# Replacements in an antibody Fv modelled against a STAS protein

The target was the sulfate transporter/antisigma-factor antagonist STAS from Bacillota.

Target sequence: MVNRVVPTIKLYDYLIVPIQIELDDTTVEAMQEQILNEIDEKRIKGLIIDVSMVEIIDSYISYTLTETAAMAKMMGCNTVICGIQPTVALTLAQNGG

Starting Fv, with heavy (HC) and light (LC) chains each numbered sequentially: VH: QVQLQQWGAGLLKPSETLSLTCAVYGVSYGIYVEYWIRQPPGKGLEWIGEIFYSGSTNYNPSLKSRVTISVDTSKNQFSLKLSSVTAADTAVYYCARSPDGYDLLSLGAFSIWGQGTMVTVSS VL: DIQMTQSPSSLSASVGDRVTITCRASQSVSLLVNWYQQKPGKAPKLLIYAADDLQSGVPSRFSGSGSGTDFTLTISSLQPEDFATYYCQQVRRGPLTFGQGTKLEIK

This is the structural model for those sequences.
Amino acid sequence: MVNRVVPTIKLYDYLIVPIQIELDDTTVEAMQEQILNEIDEKRIKGLIIDVSMVEIIDSYISYTLTETAAMAKMMGCNTVICGIQPTVALTLAQNGG
Amino acid sequence: QVQLQQWGAGLLKPSETLSLTCAVYGVSYGIYVEYWIRQPPGKGLEWIGEIFYSGSTNYNPSLKSRVTISVDTSKNQFSLKLSSVTAADTAVYYCARSPDGYDLLSLGAFSIWGQGTMVTVSS
Amino acid sequence: DIQMTQSPSSLSASVGDRVTITCRASQSVSLLVNWYQQKPGKAPKLLIYAADDLQSGVPSRFSGSGSGTDFTLTISSLQPEDFATYYCQQVRRGPLTFGQGTKLEIK
Repeated sequence: MVNRVVPTIKLYDYLIVPIQIELDDTTVEAMQEQILNEIDEKRIKGLIIDVSMVEIIDSYISYTLTETAAMAKMMGCNTVICGIQPTVALTLAQNGG
Repeated sequence: QVQLQQWGAGLLKPSETLSLTCAVYGVSYGIYVEYWIRQPPGKGLEWIGEIFYSGSTNYNPSLKSRVTISVDTSKNQFSLKLSSVTAADTAVYYCARSPDGYDLLSLGAFSIWGQGTMVTVSS
Repeated sequence: DIQMTQSPSSLSASVGDRVTITCRASQSVSLLVNWYQQKPGKAPKLLIYAADDLQSGVPSRFSGSGSGTDFTLTISSLQPEDFATYYCQQVRRGPLTFGQGTKLEIK
């Protein structure tokens, strides 16, 4: 059993992962291992990664999350990211119009 | 859908700084990444670097010492500066962007492209 | 750096032919390969992402397959507008590298 880094919620065949801490290179890799094990163990078909509490996703974290989504897809599990912070949405609304 | 339009000076002398700007039109949502790519005449494509909506950047190691990618959020623009140019930097330069949304697998996909800017470096 | 090697470098085919272009990564890139079409004087156009996901608006005659190191783009029945140069790209790790291209010409 890998160490649990993040809370997870199973809802039917979905796994919801609310990120409640700021991710760094070490924690994002540990989270990847945890999530992939849970997908396999619990026969998960959908992964939802909620980043609403995370202020910054840097390139390393983004590449690691993308790799996690690719590996999940190979296990028959599709991934969605949600909870993008309102400051990003507000900036886009001002620029788009 | 989001659209890109790019501009900048297309003729440079050696040692000058290349400066290109890419304007983003339309409403964006979710996560996305913005890119610069170049293509020497008759040659293949080379990734120059990227900037995330958060401001985080990555550069091609072959260019890292000379390249800066930045964003101006008030104008919805991102830009490329490449210093100390030589004839080897002659290429068509493209800005590009990933699709908007929530699909992590599409982040590296360059679905939206600027029209391209031919940059010639000559003495 | 991850190198992407395309095969063949060029290919002649007739309208209606089935065409296959391959791409090999120097190390595993999982499913993280994209395919692009480029016509002279134009920006590349995304066809396939994540090895086999068809981009919106791309005709269904285009398909992709593969994982790990070996990837394939297939055009099931070649149309006149498909004569172009095709590029694969890995997006697992920076620098995000492209294959050298495959020029598809009318026979």

All structures and outcomes described here were computed, and none was measured experimentally.

## Step 1: LC G94->P

Swapping in LC G94->P left the Fv a stronger predicted binder, and it became the incumbent. The CDR-L3 glycine had made no steady contact, whereas proline packed against target Y63, plausibly supplying a nonpolar surface and a stiffer loop. The pose shifted, with HC F52 also reaching target Y63 and HC S56 meeting target S59.

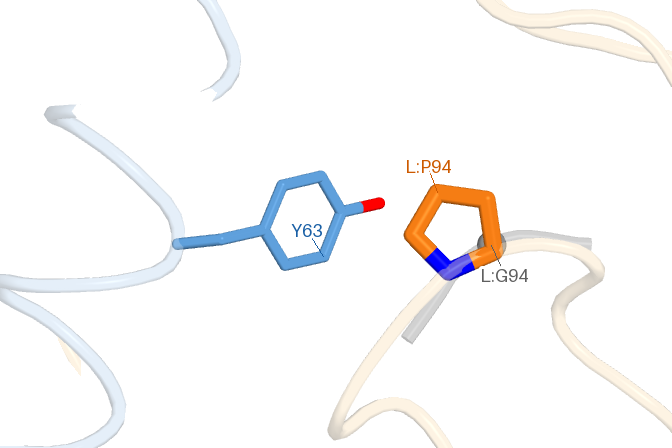
LC G94->P beside target Y63, with the old side chain gray, the new one orange and target residues blue. In every panel, a dashed line is a polar contact in that particular model; the text counts only contacts that most of the models share.

## Step 2: HC S28->T

HC S28->T left predicted binding essentially as it was, and the incumbent stood. The CDR-H1 serine had only grazed target L90, and threonine found no lasting partner. HC S56 lost its packing against target S59.

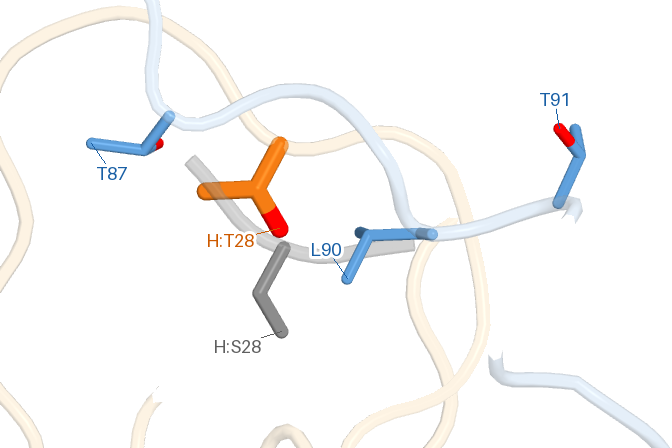
HC S28->T with target T87, L90 and T91.

## Step 3: HC G30->F + HC N58->V + HC L105->F + LC L32->F

Introducing these replacements sharply lowered predicted binding, and they were discarded. No reliable pose emerged, so the cause was uncertain. Valine could not supply the side-chain hydrogen bond from HC N58 to target S59. Both leucines had rested against the helix around target A70, where phenylalanines may have been too bulky. HC G30 had lacked stable contacts.

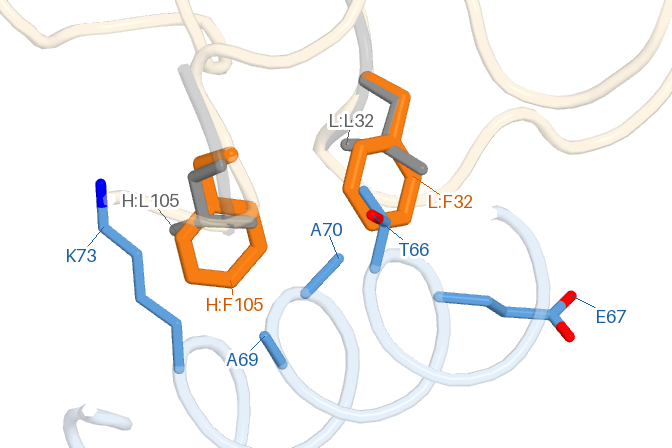
HC L105->F + LC L32->F, laid onto the earlier pose, with target T66, E67, A69, A70 and K73.

## Step 4: HC V27->Y + HC F52->H + HC S56->G + LC V91->E

Swapping in this set gave about as good a predicted binder, and the incumbent was retained. In a shifted pose, HC Y27 gained packing with target A93 and a backbone hydrogen bond with target G96, while HC S54 bonded to the target I57 backbone. However, HC H52 gave up the phenylalanine's packing against target S59, S62 and Y63, and HC G56 lost target S59. LC E91, like valine, made only glancing contact. Gains and losses may have cancelled.

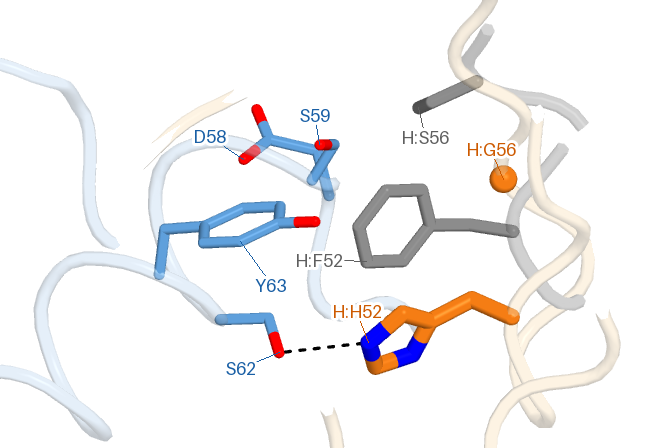
HC F52->H + HC S56->G with target D58, S59, S62 and Y63.

## Step 5: HC S28->D + HC S54->T + HC L107->F + LC L96->F

Together these replacements weakened predicted binding, and none was kept. HC T54 packed against target I56, LC F96 preserved the leucine's contact with target Y63, and HC D28 and HC F107 contributed little or no contact. As the pose moved, HC N58 switched its hydrogen bond from target S59 to Y63, and HC S56 also released S59. Losing that hold may have outweighed new contacts with target T79 and K73.

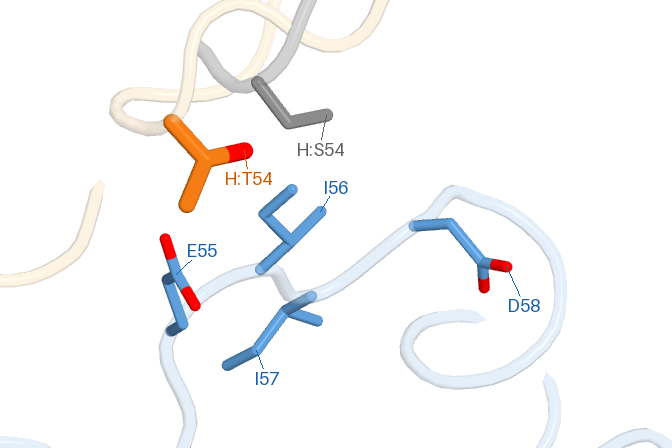
HC S54->T with target E55, I56, I57 and D58.

## Step 6: LC S30->I

Introducing LC S30->I raised predicted binding and produced a new incumbent. Serine in CDR-L1 had merely brushed target A70 and M74. Isoleucine packed against both, as well as target E67 and M71, and LC L31 gained contact with target A70. The larger hydrophobic side chain probably covered a methionine-rich helical patch that serine had left exposed.

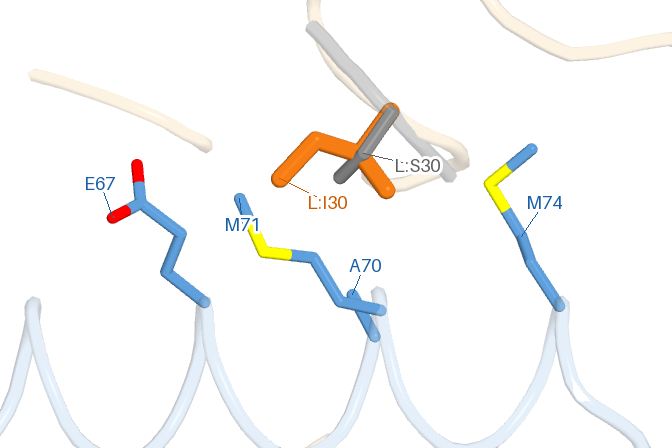
LC S30->I with target E67, A70, M71 and M74.

## Step 7: HC G108->H

Swapping in HC G108->H left a roughly equal predicted binder and was not adopted. Unlike the CDR-H3 glycine, histidine packed against and hydrogen-bonded to target Y63. These added contacts did not explain the unchanged outcome.

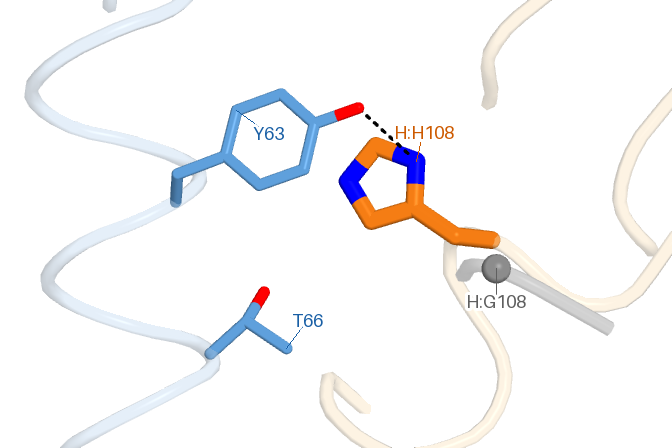
HC G108->H with target Y63 and T66.

## Step 8: LC V91->I

LC V91->I made little difference to predicted binding, so valine stayed. Both side chains only skimmed target Y63, suggesting that this CDR-L3 position lay too far away for an extra carbon to matter.

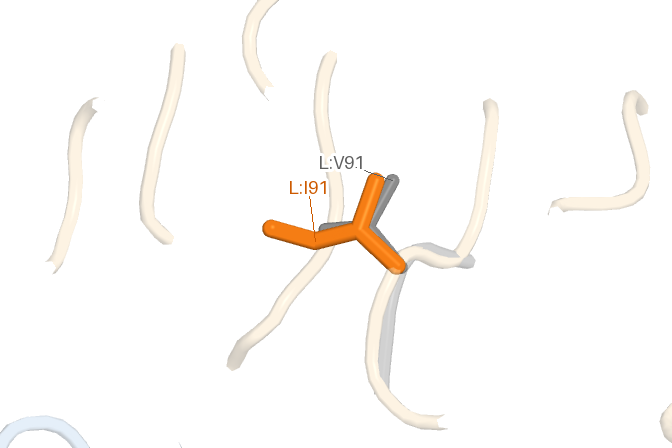
LC V91->I, with no target residue close enough to be drawn.

## Step 9: HC F52->V + HC S56->P + HC L105->F + LC P94->Q

Introducing this combination greatly lowered predicted binding, and it was rejected. In CDR-H2, V52 lost the packing against target S59, S62 and Y63, and P56 lost serine's hydrogen bond to the target S59 backbone. The pose shifted, separating HC I31 and HC Y102 from target I81. HC F105 and LC Q94 kept their predecessors' partners, so the cost may have come from the losses around target S59 and I81.

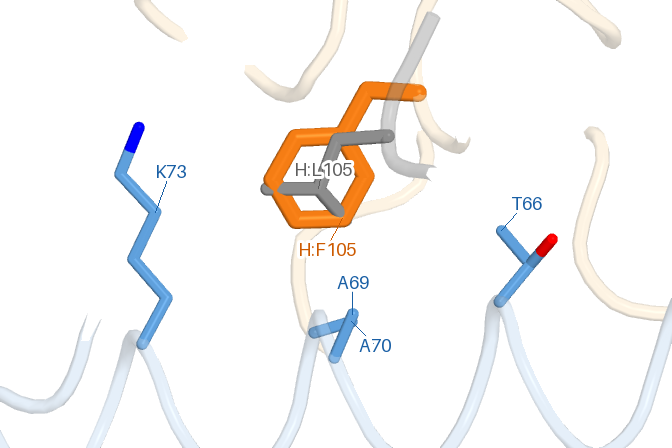
HC L105->F with target T66, A69, A70 and K73.

## Step 10: HC I31->L + LC D53->F + LC R93->P + LC P94->V

Swapping in these replacements gave a much weaker predicted binder, leaving the incumbent in place. LC F53 still touched target K73 but could not form aspartate's salt bridge, and LC P93 lost arginine's salt bridge to target E67. LC V94 left target Y63, and HC L31 no longer packed against target I81 and I84. In the altered pose, LC D52 also lost target K73. The loss of charge pairing probably contributed, although no replacement was isolated.

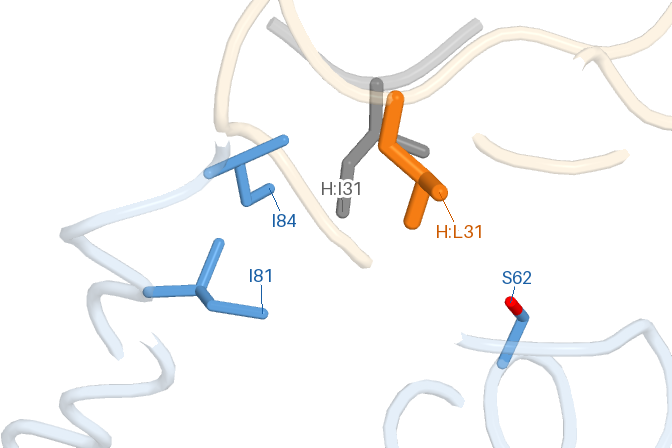
HC I31->L with target S62, I81 and I84.

## Step 11: HC N58->D

HC N58->D left predicted binding about the same and was not retained. Aspartate, similar in shape and also a hydrogen-bond acceptor, preserved the bond to target S59. HC S56 gained packing against target D58 without evident benefit.

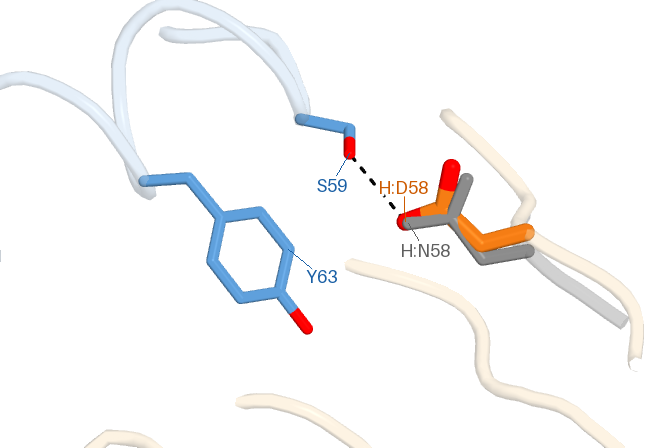
HC N58->D with target S59 and Y63.

## Step 12: HC G26->N + HC G30->D + HC S54->R + HC L104->M

Introducing this set left predicted binding broadly intact, and the incumbent remained. HC M104 kept leucine's contacts with target L65, A69 and I81 and added T66 and T79, consistent with a flexible hydrophobic chain fitting between helix and strand. HC R54 bonded to the backbone of target V54 and E55 instead of I57, while HC N26 and HC D30 found no partners. The shifted pose traded some packing at target I81 and I84 for contacts with V80, C82 and L92.

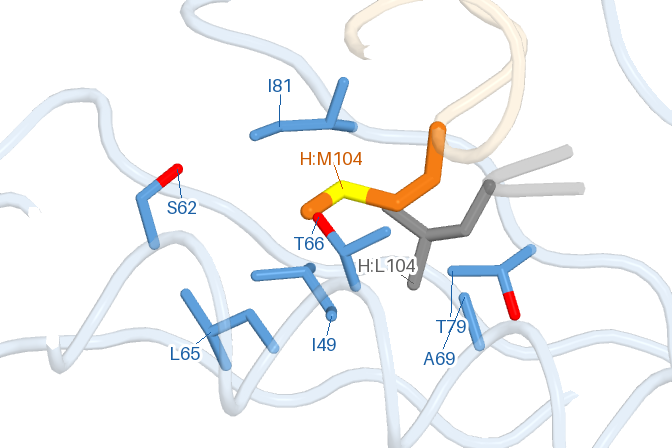
HC L104->M with target I49, S62, L65, T66, A69, T79 and I81.

## Step 13: HC Y32->L + HC E34->M + HC F52->I + LC P94->L

Swapping in these replacements produced a weaker predicted binder, which was set aside. HC I52 packed against target D58 and S59 but relinquished S62 and Y63. HC L32 gained target A89, LC L94 retained target Y63, and HC position 34 stayed out of contact. The contacts did not clearly account for the decline, though losing proline's rigidity may have contributed.

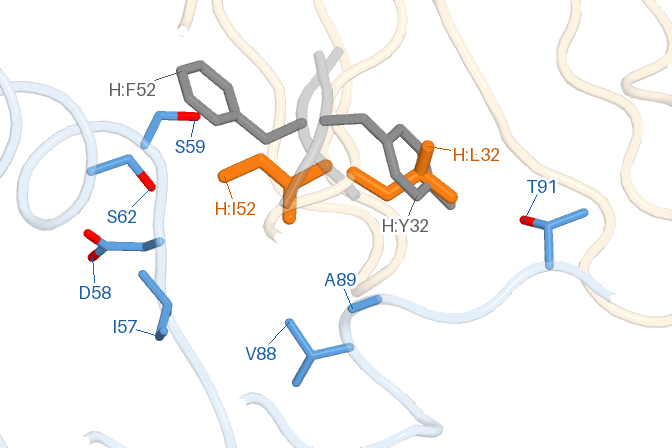
HC F52->I + HC Y32->L with target I57, D58, S59, S62, V88, A89 and T91.

## Step 14: HC F52->L + HC S54->T + HC N58->D + HC G108->H

Together these replacements strengthened predicted binding, and all were carried into a new incumbent. HC L52 packed against target I57 and D58 in place of S59, S62 and Y63. HC T54 kept serine's hydrogen bond to the target I57 backbone and added packing there, while HC D58 both bonded to and packed against target S59.

HC H108 engaged target Y63 and T66, perhaps covering surface that phenylalanine had vacated. Target T66 also gained HC L104 and HC L107 while losing LC L32. Since HC N58->D and HC G108->H had been neutral alone, and HC S54->T had appeared in an unfavorable set, no single replacement could be credited.

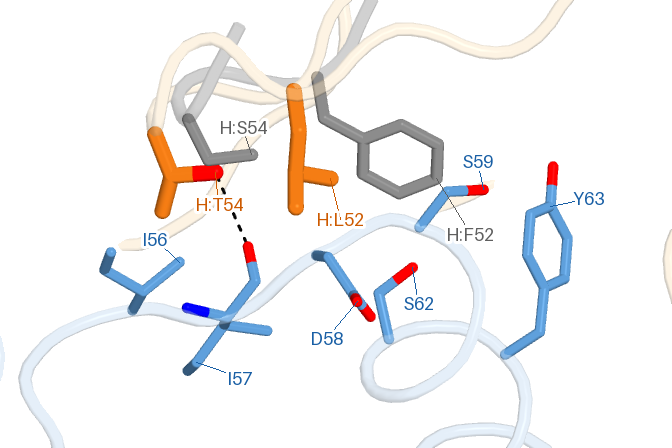
HC F52->L + HC S54->T with target I56, I57, D58, S59, S62 and Y63.

## Step 15: HC Y102->F

Introducing HC Y102->F left predicted binding nearly unchanged, and tyrosine was kept. Phenylalanine preserved the packing and backbone hydrogen bond with target I81 but lost contact with target I84. The hydroxyl therefore appeared dispensable.

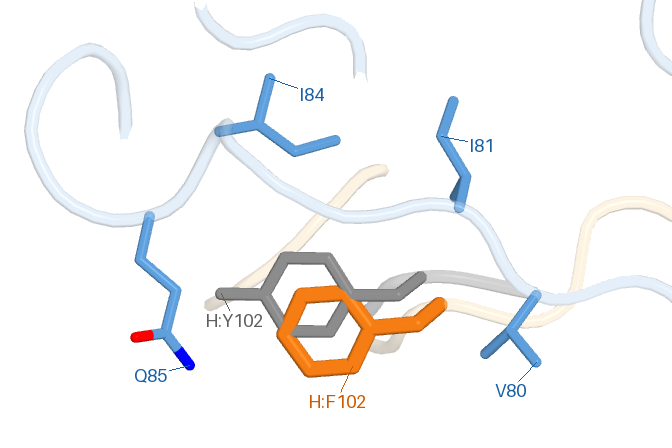
HC Y102->F with target V80, I81, I84 and Q85.

## Final design and target preferences

The best design combined steps 1, 6 and 14. It had a confidently modelled interface and was predicted to bind far better than the starting Fv.

Final sequence: VH: QVQLQQWGAGLLKPSETLSLTCAVYGVSYGIYVEYWIRQPPGKGLEWIGEILYTGSTDYNPSLKSRVTISVDTSKNQFSLKLSSVTAADTAVYYCARSPDGYDLLSLHAFSIWGQGTMVTVSS VL: DIQMTQSPSSLSASVGDRVTITCRASQSVILLVNWYQQKPGKAPKLLIYAADDLQSGVPSRFSGSGSGTDFTLTISSLQPEDFATYYCQQVRRPPLTFGQGTKLEIK

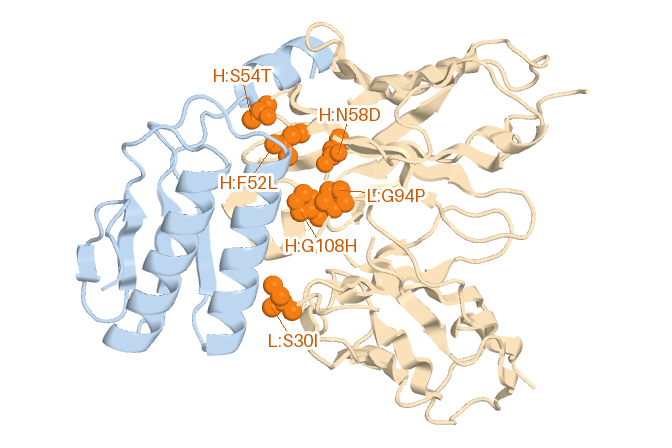
The final complex, with the target pale blue, the binder pale orange and side chains differing from the start as orange spheres.

The predictions favored nonpolar coverage of the target helix spanning Y63 to M74. The clearest individual gains came from proline at LC 94, against target Y63, and isoleucine at LC 30, against target A70 and M71. HC L104 and HC L105 covered the helix around target A69, while HC E50 and HC H108 hydrogen-bonded to target Y63. Complementary charges flanked this surface, with LC D52 and D53 facing target K73, and LC R92 and R93 facing target E67.

At target I57 to S59, the favored combination was leucine at HC 52 with small hydrogen-bonding residues at HC 54, 56 and 58. Target I81 was held by HC I31 and by the backbone and aromatic ring of HC 102.

The predictions argued against removing the salt bridges, loosening the hold on target S59, replacing LC P94, or placing phenylalanine at HC 105 or a β-branched residue at HC 52. Each of these cautions rested on combined replacements and so remained tentative.